Engineering a nanobody against a plant glycosyltransferase

A protein surface that mixes hydrocarbon with charge poses a double problem: a binder must cover the nonpolar side chains closely while leaving polar groups either a partner or access to water. The site considered here, on a glycosyltransferase from asterids, sets leucine, isoleucine and phenylalanine beside lysine, glutamine and acidic residues.

The target sequence, which may be one domain of the enzyme: MTISRQGKKQKVLMFPWLGHGHISPFLELAKKLNNTNLFDIYLCSTPANVSSIKKPLANDGSLAVRFIELHLRELPDLPPHLHTTNGLPLHLMPTLKKAFDKASPKFSRILEELQPDLLIYDLIQH

The starting nanobody: QVQLQESGGGLVQAGGSLRLSCAASGSISSAILMGWYRQAPGKQREFVAISIAGIERYAGSVKGRFTISRDNAKNTVYLQMNSLEPEDTAVYYCNVYLGGRDYWGQGTQVTVSA

In silico complex, binder last:
């Protein structure tokens, strides 16, 4: 008998946009991939989003997703708790997008350290 | 909404081959994940094959014998099953994950006789 079932799982990094409407479909996909037992799932988002996501996952118990926090630059009118589209005043959306775009070097470092086999992301990302 | 219809199942002797087809009622070209699952009597539905973003993975029991593929022009997903064994006997289900939703076919019976 080979030990192929104990072989290296492929790493999947999920990088949705910063709102629950974008994150929730990625979590459903993560559940499907976990059921195959062939993937290690990582989801990258801001600390604000990670905090709000962990509560439902703690209650589920069956979904194993590893979170990677992407820390955006703190701005006077965009403190860390507003690093999410959830409940964000509309006039701050361009500021959030700009902070997100400026995080590209930090995201690149995450890619280099993690070396995922598959990256799944939203089209509105750079 | 996408509807999936499987075909190509049937009775085959051990060592034989079958090709399952799964026709989709709409475009699946943007589907992130496509897969095949199976359920034998008295058992839970189990993973057989998936294709996600060009990465194909197979359950250990079918690796090297089964191949998943798709034809976007025909909106069809395939499962080529070679070197069939009696333990492959099951109802086979097509699955497509598209637009954040799961779609399932109704299943096709595959019976492999000794």
């Amino acid at each position: 008998m080979t030990i192929s079932r104990q072989g290296k799982k492929q790493k999947v990094l999920m990088f949705p946009w910063l709102g629950h409407g974008h994150i929730s479909p990625f979590l459903e996909l993560a559940k499907k991939l976990n059921n195959t037992n062939l993937f290690d799932i990582y989801l990258c988002s801001t600390p604000a989003n990670v905090s709000s996501i962990k509560k439902p996952l703690a209650n589920d118990g069956s979904l194993a997703v590893r979170f990677i926090e992407l820390h955006l630059r703190e701005l006077p009118d965009l403190p860390p708790h507003l690093h999410t589209t959830n409940g964000l005043p509309l006039h701050l959306m361009p500021t959030l997008k700009k902070a997100f775009d400026k995080a590209s070097p930090k995201f690149s470092r995450i890619l280099e350290e993690l070396q995922p086999d598959l990256l799944i992301y939203d089209l509105i990302q750079h | 909404q996408v509807q999936l219809q499987e075909s190509g199942g049937g009775l085959v002797q051990a060592g034989g081959s079958l090709r399952l087809s799964c026709a989709a009622s709409g475009s699946i070209s943007s589907a992130i994940l496509m897969g095949w699952y199976r359920q034998a009597p008295g058992k839970q539905r189990e993973f057989v094959a998936i294709s996600i973003a060009g990465i194909e993975r197979y359950a250990g029991s079918v690796k090297g014998r089964f191949t998943i593929s798709r034809d976007n022009a025909k909106n069809t997903v395939y499962l080529q099953m070679n070197s069939l064994e009696p333990e492959d006997t099951a109802v086979y289900y097509c699955n497509v994950y598209l637009g954040g939703r799961d779609y399932w076919g109704q299943g096709t019976q595959v019976t492999v006789s000794a």

Residues are numbered sequentially along each chain, without an antibody numbering scheme. At the start, the binder's CDR2 meets target Q10, L29, L33, L38, F39 and L118. CDR1 and CDR3 lie against the helical residues around target L29 and K32, and framework F47 rests on target T36 and L38.

All structures and binding changes described here are computational predictions rather than observations. Each step mutates the best binder so far, called the incumbent, and is compared with it.

1. The mutations I32->V and G54->H are made together. In CDR1, I32 grazes target L29 and I120, while G54 in CDR2 has no stable contact. The variant ranks higher and becomes the incumbent. V32 settles against target L29, and H54 lightly meets target D117 and L118. Binder I55 gains contact with target D117, although binder I52 loses target F39. Closer packing at either mutated site could account for the gain.

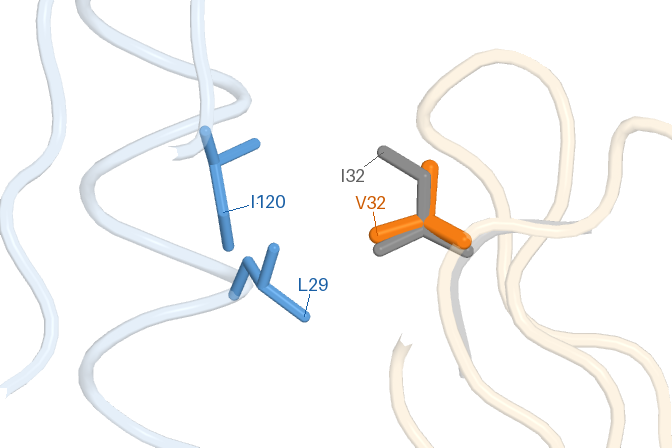
Binder I32->V beside target L29 and I120, with the old side chain gray, the new one orange and target residues blue, as in all close-ups. Each close-up shows one of several predicted models, with close polar atoms joined by dashes; some don't hold up in repeat predictions, and the text doesn't count them.

2. G99->L adds a side chain to a CDR3 position that has no lasting contact with the target. Predicted affinity is essentially unchanged, and the incumbent stays. The leucine finds no partner either, so it probably buries little new surface. Elsewhere, binder I52 regains target F39 and binder I55 loses target D117.

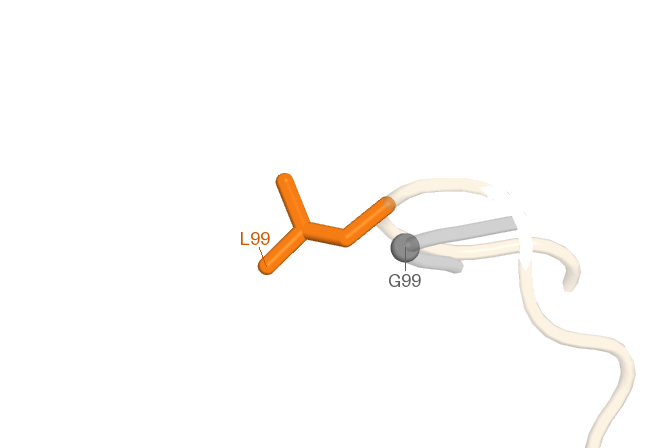
Binder G99->L, with no target residue near enough to draw.

3. A53->G removes a CDR2 methyl group that rests on target L118. The result is a better predicted binder, and the mutation is kept. G53 only brushes L118, but neighboring binder I52 recovers its contact with target F39. Glycine's small size or backbone freedom may let the loop seat its larger side chains more favorably.

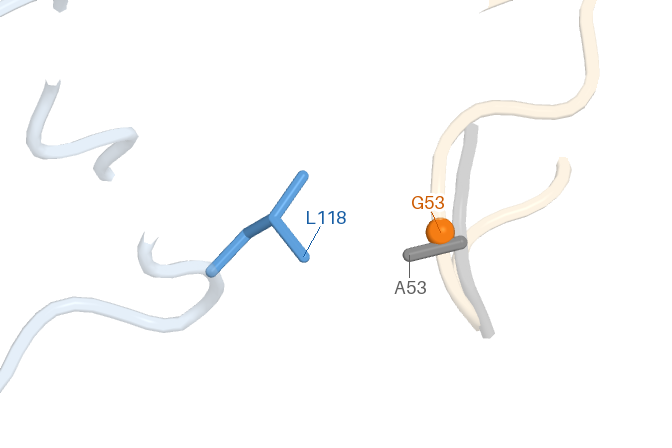
Binder A53->G next to target L118.

4. G99->L is tested in the new incumbent, where G99 still lacks a steady partner. The ranking hardly moves, so glycine remains. L99 again makes no stable contact, which suggests that added hydrocarbon is of little use without a surface to cover.

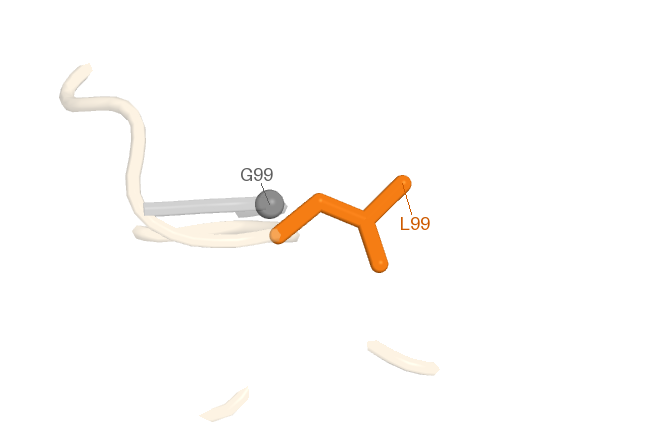
The binder's G99->L mutation, with no target residue within drawing range.

5. I50->M, G53->L and I55->V all alter CDR2. In the incumbent, I50 lies against target F39, G53 skims target L118, and I55 contacts target Q10, F39 and D117. Predicted affinity decreases sharply, and the set is discarded. The variant cannot be placed reliably on the target, so its contacts are unknown. Crowding at position 53 or poorer packing by either isoleucine's replacement is plausible, but these causes cannot be separated.

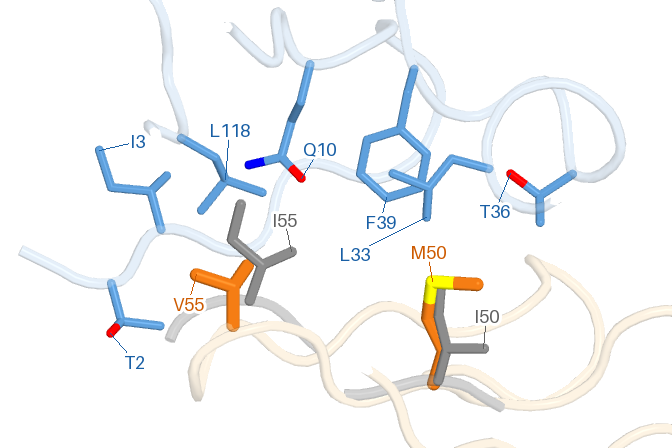
Binder I55->V and I50->M amid target residues including Q10, L33, F39 and L118.

6. I52->L moves a branch in the side chain that sits among target L33, F39, L118 and I120. This variant ranks lower and is not kept. L52 retains those partners except I120, and binder I55 parts from target F39. The changed shape may disturb how the surrounding loop packs in this incumbent.

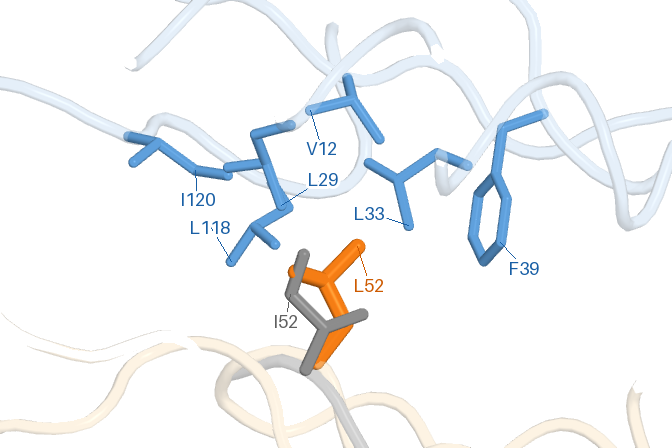
Binder I52->L among target V12, L29, L33, F39, L118 and I120.

7. I55->S puts a small polar residue in place of the isoleucine that spans target Q10, F39 and D117. The mutation is expected to reduce affinity greatly, and I55 is retained. No dependable binding geometry emerges. Because this mutation is made alone, it points directly to position 55, where serine probably offers too little nonpolar bulk to cover the target.

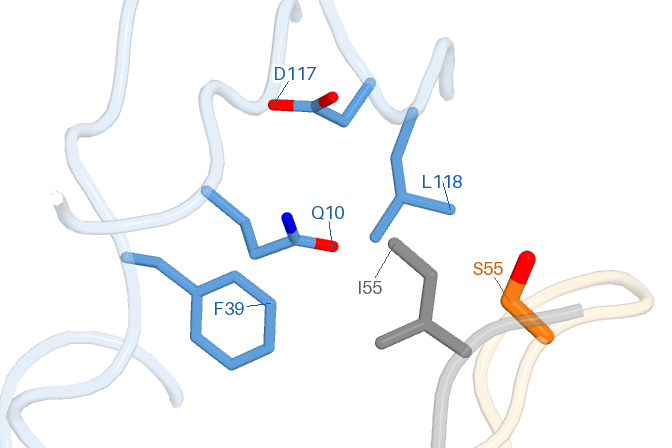
Binder I55->S with target Q10, F39, D117 and L118.

8. This step combines I52->L, R57->N and G100->F. I52 contacts target L33, F39, L118 and I120; R57 in CDR2 hydrogen-bonds to target Q10 and lies along Q10 and L38; and G100 in CDR3 grazes target P25. The combination is a much poorer predicted binder and is dropped. Yet N57 hydrogen-bonds to target S4 and Q10 while keeping L38, and F100 covers target P25 and F26. Against these gains, L52 loses target I120, N57 no longer packs along Q10, and binder I55 loses target F39. The lost packing may matter more than the additions, though the contacts do not clearly explain so large a fall.

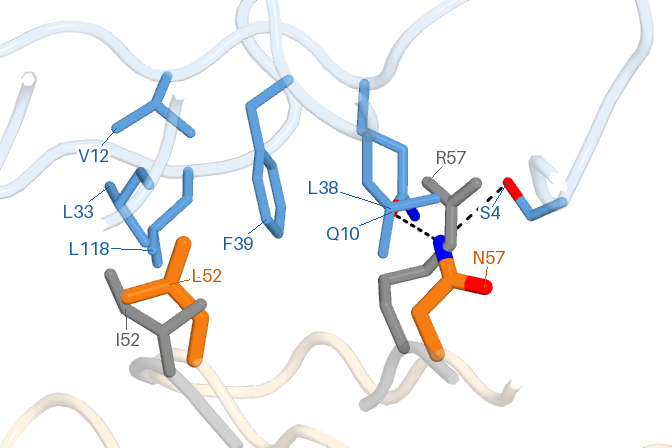
Binder I52->L and R57->N with target residues including S4, Q10, L38, F39 and L118.

9. R57->K, Y58->V and D102->V are introduced together. R57 has its hydrogen bond to target Q10, both R57 and, more faintly, Y58 touch target L38, and D102 in CDR3 forms a salt bridge with target K32. The variant ranks far lower, leaving the incumbent in place. Its position on the target is too uncertain for contacts to be assigned. Valine cannot form a salt bridge, and lysine lacks arginine's broad hydrogen-bonding group, so weakened polar pairing is a reasonable but unproven explanation.

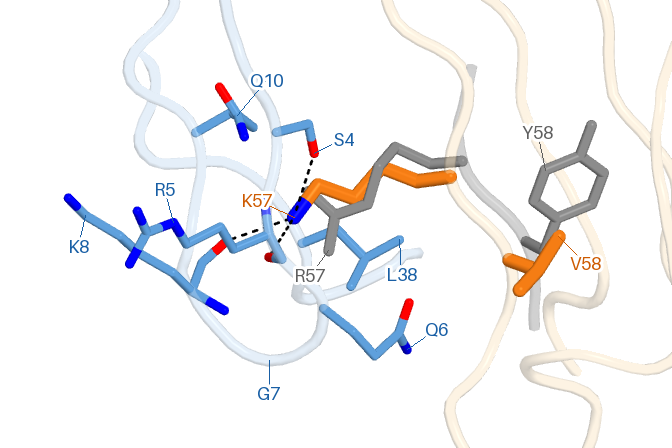
Binder R57->K and Y58->V near target S4 through K8, Q10 and L38.

10. The mutations are L33->F, Y58->A and Y97->M. Binder L33 and Y97 both rest on target L29, Y97 also hydrogen-bonds to the backbone of target P25, and Y58 just reaches target L38. Predicted affinity increases, and all three mutations pass into the incumbent. F33 covers target L29, K32 and L33, while M97 gives up the hydrogen bond and lies along target E28, L29 and K32. A58 remains marginal, and binder I52 gains target L29. Broader packing on the helix probably outweighs the lost bond, although no single mutation can take the credit.

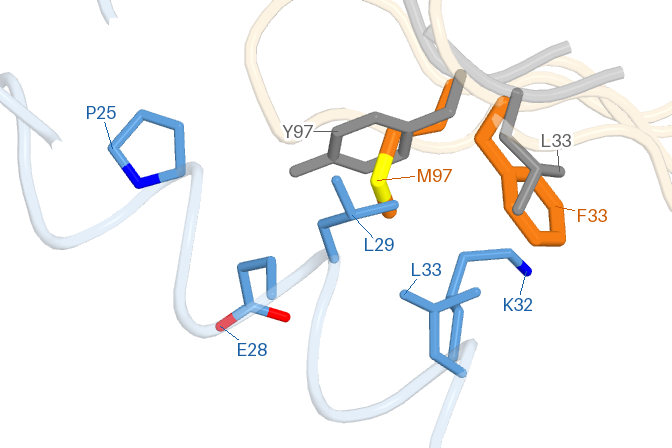
Binder Y97->M and L33->F against target P25, E28, L29, K32 and L33.

11. V32->R, I52->F and G100->Y each enlarge a residue. V32 brushes target I120, G100 brushes target P25 and E28, and I52 nestles among target L29, L33, F39, L118 and I120. A large decrease in predicted affinity follows, and none is kept. F52 adds target V12, Y100 lies on target P25, F26 and L29, and R32 makes only glancing contact with target F26, I120 and Y121. Meanwhile, target D117 loses both its contact with binder I55 and a backbone hydrogen bond that binder H54 makes in the incumbent. The extra bulk may push this edge of CDR2 out of place.

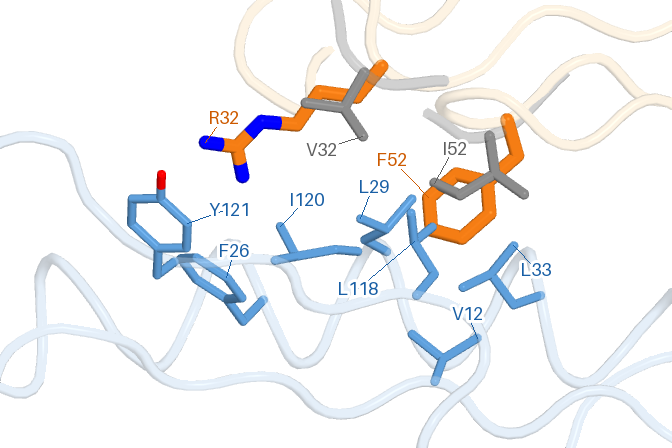
Binder I52->F and V32->R with target residues including V12, F26, L118, I120 and Y121.

12. I52->L is now made alone in the incumbent from step 10, where I52 contacts target L29, L33, F39, L118 and I120. The two designs rank about equally, so isoleucine stays. Leucine loses I120 as it does in step 6, so that loss alone does not explain the earlier penalty. Here binder I55 keeps target F39, suggesting that the mutation's cost depends on how its neighbors respond.

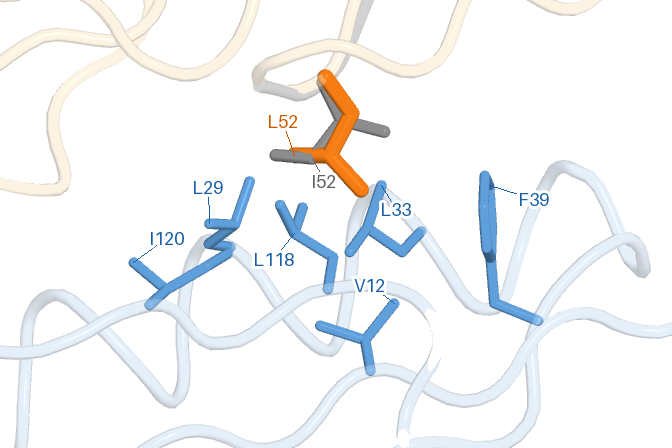
The binder's I52->L mutation, surrounded by target V12, L29, L33, F39, L118 and I120.

13. V32->E, H54->I and G100->R change one position in each CDR. V32 lightly touches target I120, as G100 does target P25 and E28, while H54 hydrogen-bonds to the backbone of target D117 and leans on L118. The variant is a poorer predicted binder and is set aside. E32 has no stable partner, I54 only skims target L118, R100 rests on target P25, and binder D102 loses its packing against target K32. Isoleucine's side chain cannot replace the histidine hydrogen bond, which may contribute, as may either new charge.

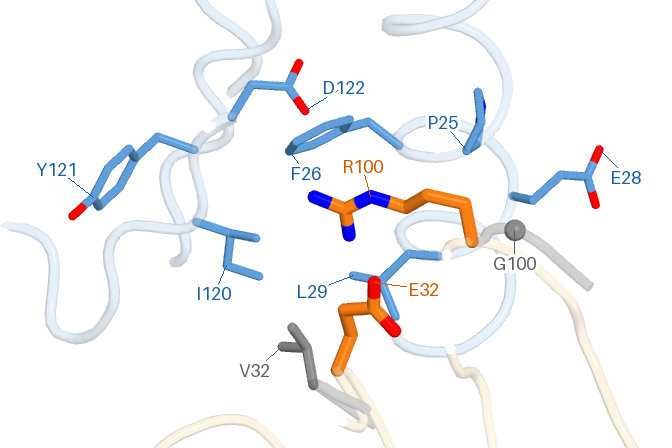
Binder G100->R and V32->E with target residues including P25, E28, I120 and D122.

14. G53->A restores the starting residue at a position where glycine makes slight contact with target L118. The reversal is expected to reduce affinity, so G53 stays. Alanine presses on L118, but binder H54 loses both that residue and its hydrogen bond to target D117, and binder I55 loses target Q10. As in step 3, the methyl group appears to make its own contact at its neighbors' expense.

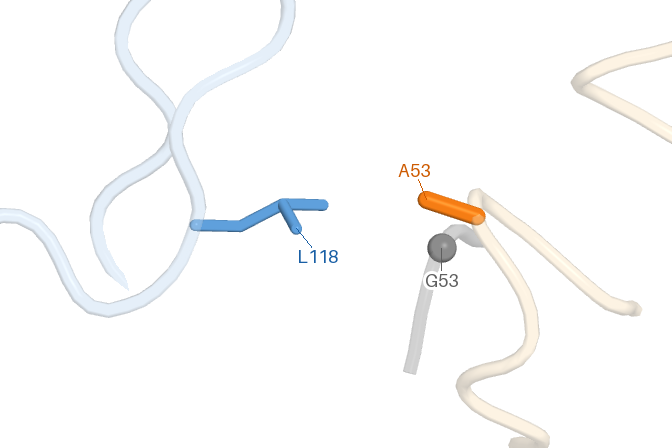
Binder G53->A next to target L118.

15. I52->L is paired with G99->L. I52 sits among target L29, L33, F39, L118 and I120, and G99 now grazes target P25. There is no appreciable change in predicted affinity, and the incumbent stands. L52 lets go of L29 and I120, while L99 still only grazes P25. Leucine at 52 seems to cover enough of the nonpolar patch, and position 99 appears to remain peripheral.

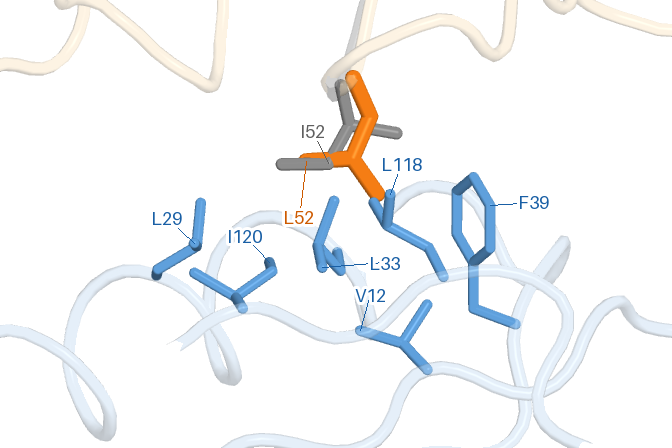
Binder I52->L in the patch formed by target V12, L29, L33, F39, L118 and I120.

16. A31->G accompanies I52->L. A31 in CDR1 has no persistent contact, and I52 has the same nonpolar partners as before. The variant ranks roughly level with the incumbent and does not replace it. G31 remains unengaged, and L52 keeps target L33, L118 and I120 but loses L29 and F39. Binder Y37 gains a hydrogen bond and packing with target K32, whereas binder D102 loses its packing there and binder I55 loses target D117. These gains and losses may roughly cancel.

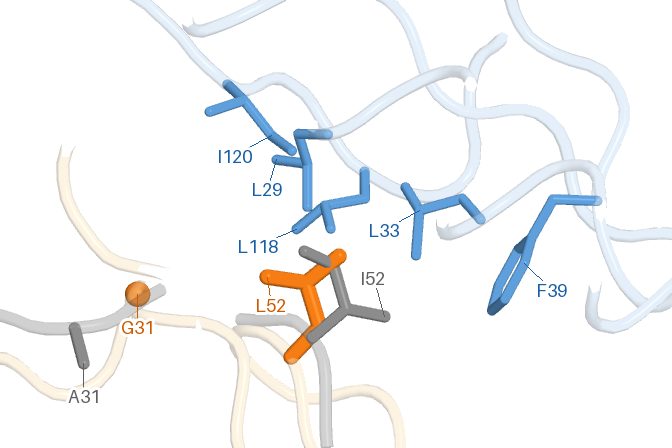
Binder I52->L and A31->G with target L29, L33, F39, L118 and I120.

The best design overall is the incumbent from step 10, which carries I32->V, L33->F, A53->G, G54->H, Y58->A and Y97->M. It ranks far higher than the starting nanobody, and its interface is predicted with confidence.

Its sequence: QVQLQESGGGLVQAGGSLRLSCAASGSISSAVFMGWYRQAPGKQREFVAISIGHIERAAGSVKGRFTISRDNAKNTVYLQMNSLEPEDTAVYYCNVMLGGRDYWGQGTQVTVSA

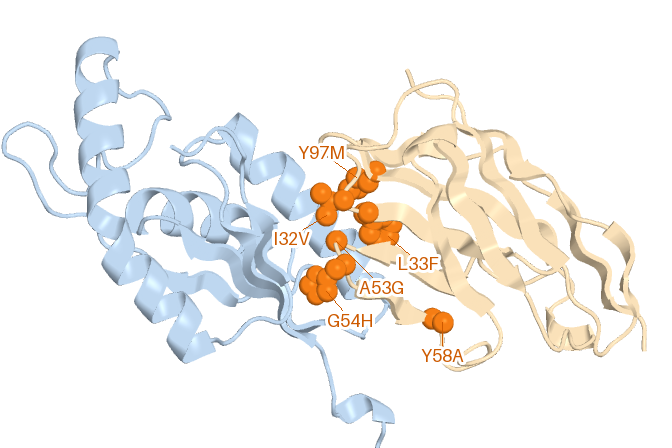
The whole final complex, with the target pale blue, the binder pale orange and side chains that differ from the start as orange spheres.

The predictions favor a binder whose CDR2 fits aliphatic side chains closely around target F39 and L118. Binder I50, I52 and I55 supply this packing, with leucine at 52 at best an equal substitute. Glycine is preferred at 53, apparently because it lets its neighbors seat, including H54 at the backbone of target D117. Over target L29 and K32, the favored combination has aromatic F33 and flexible, nonpolar M97, while binder F47 covers target T36 and L38. Polar partners complete the modelled interface: binder R57 for target Q10, and binder N95 and D102 for target K32.

The predictions disfavor serine at binder position 55 and even a methyl group at 53. With less certainty about the individual causes, they also disfavor combinations that put an aromatic ring at 52 or replace H54, R57 or D102. Leucine at 99 brings no benefit, and larger residues at 100 appear only in designs that rank lower. On this surface, the predictions favor preserving the fit of CDR2 over adding contacts at its expense.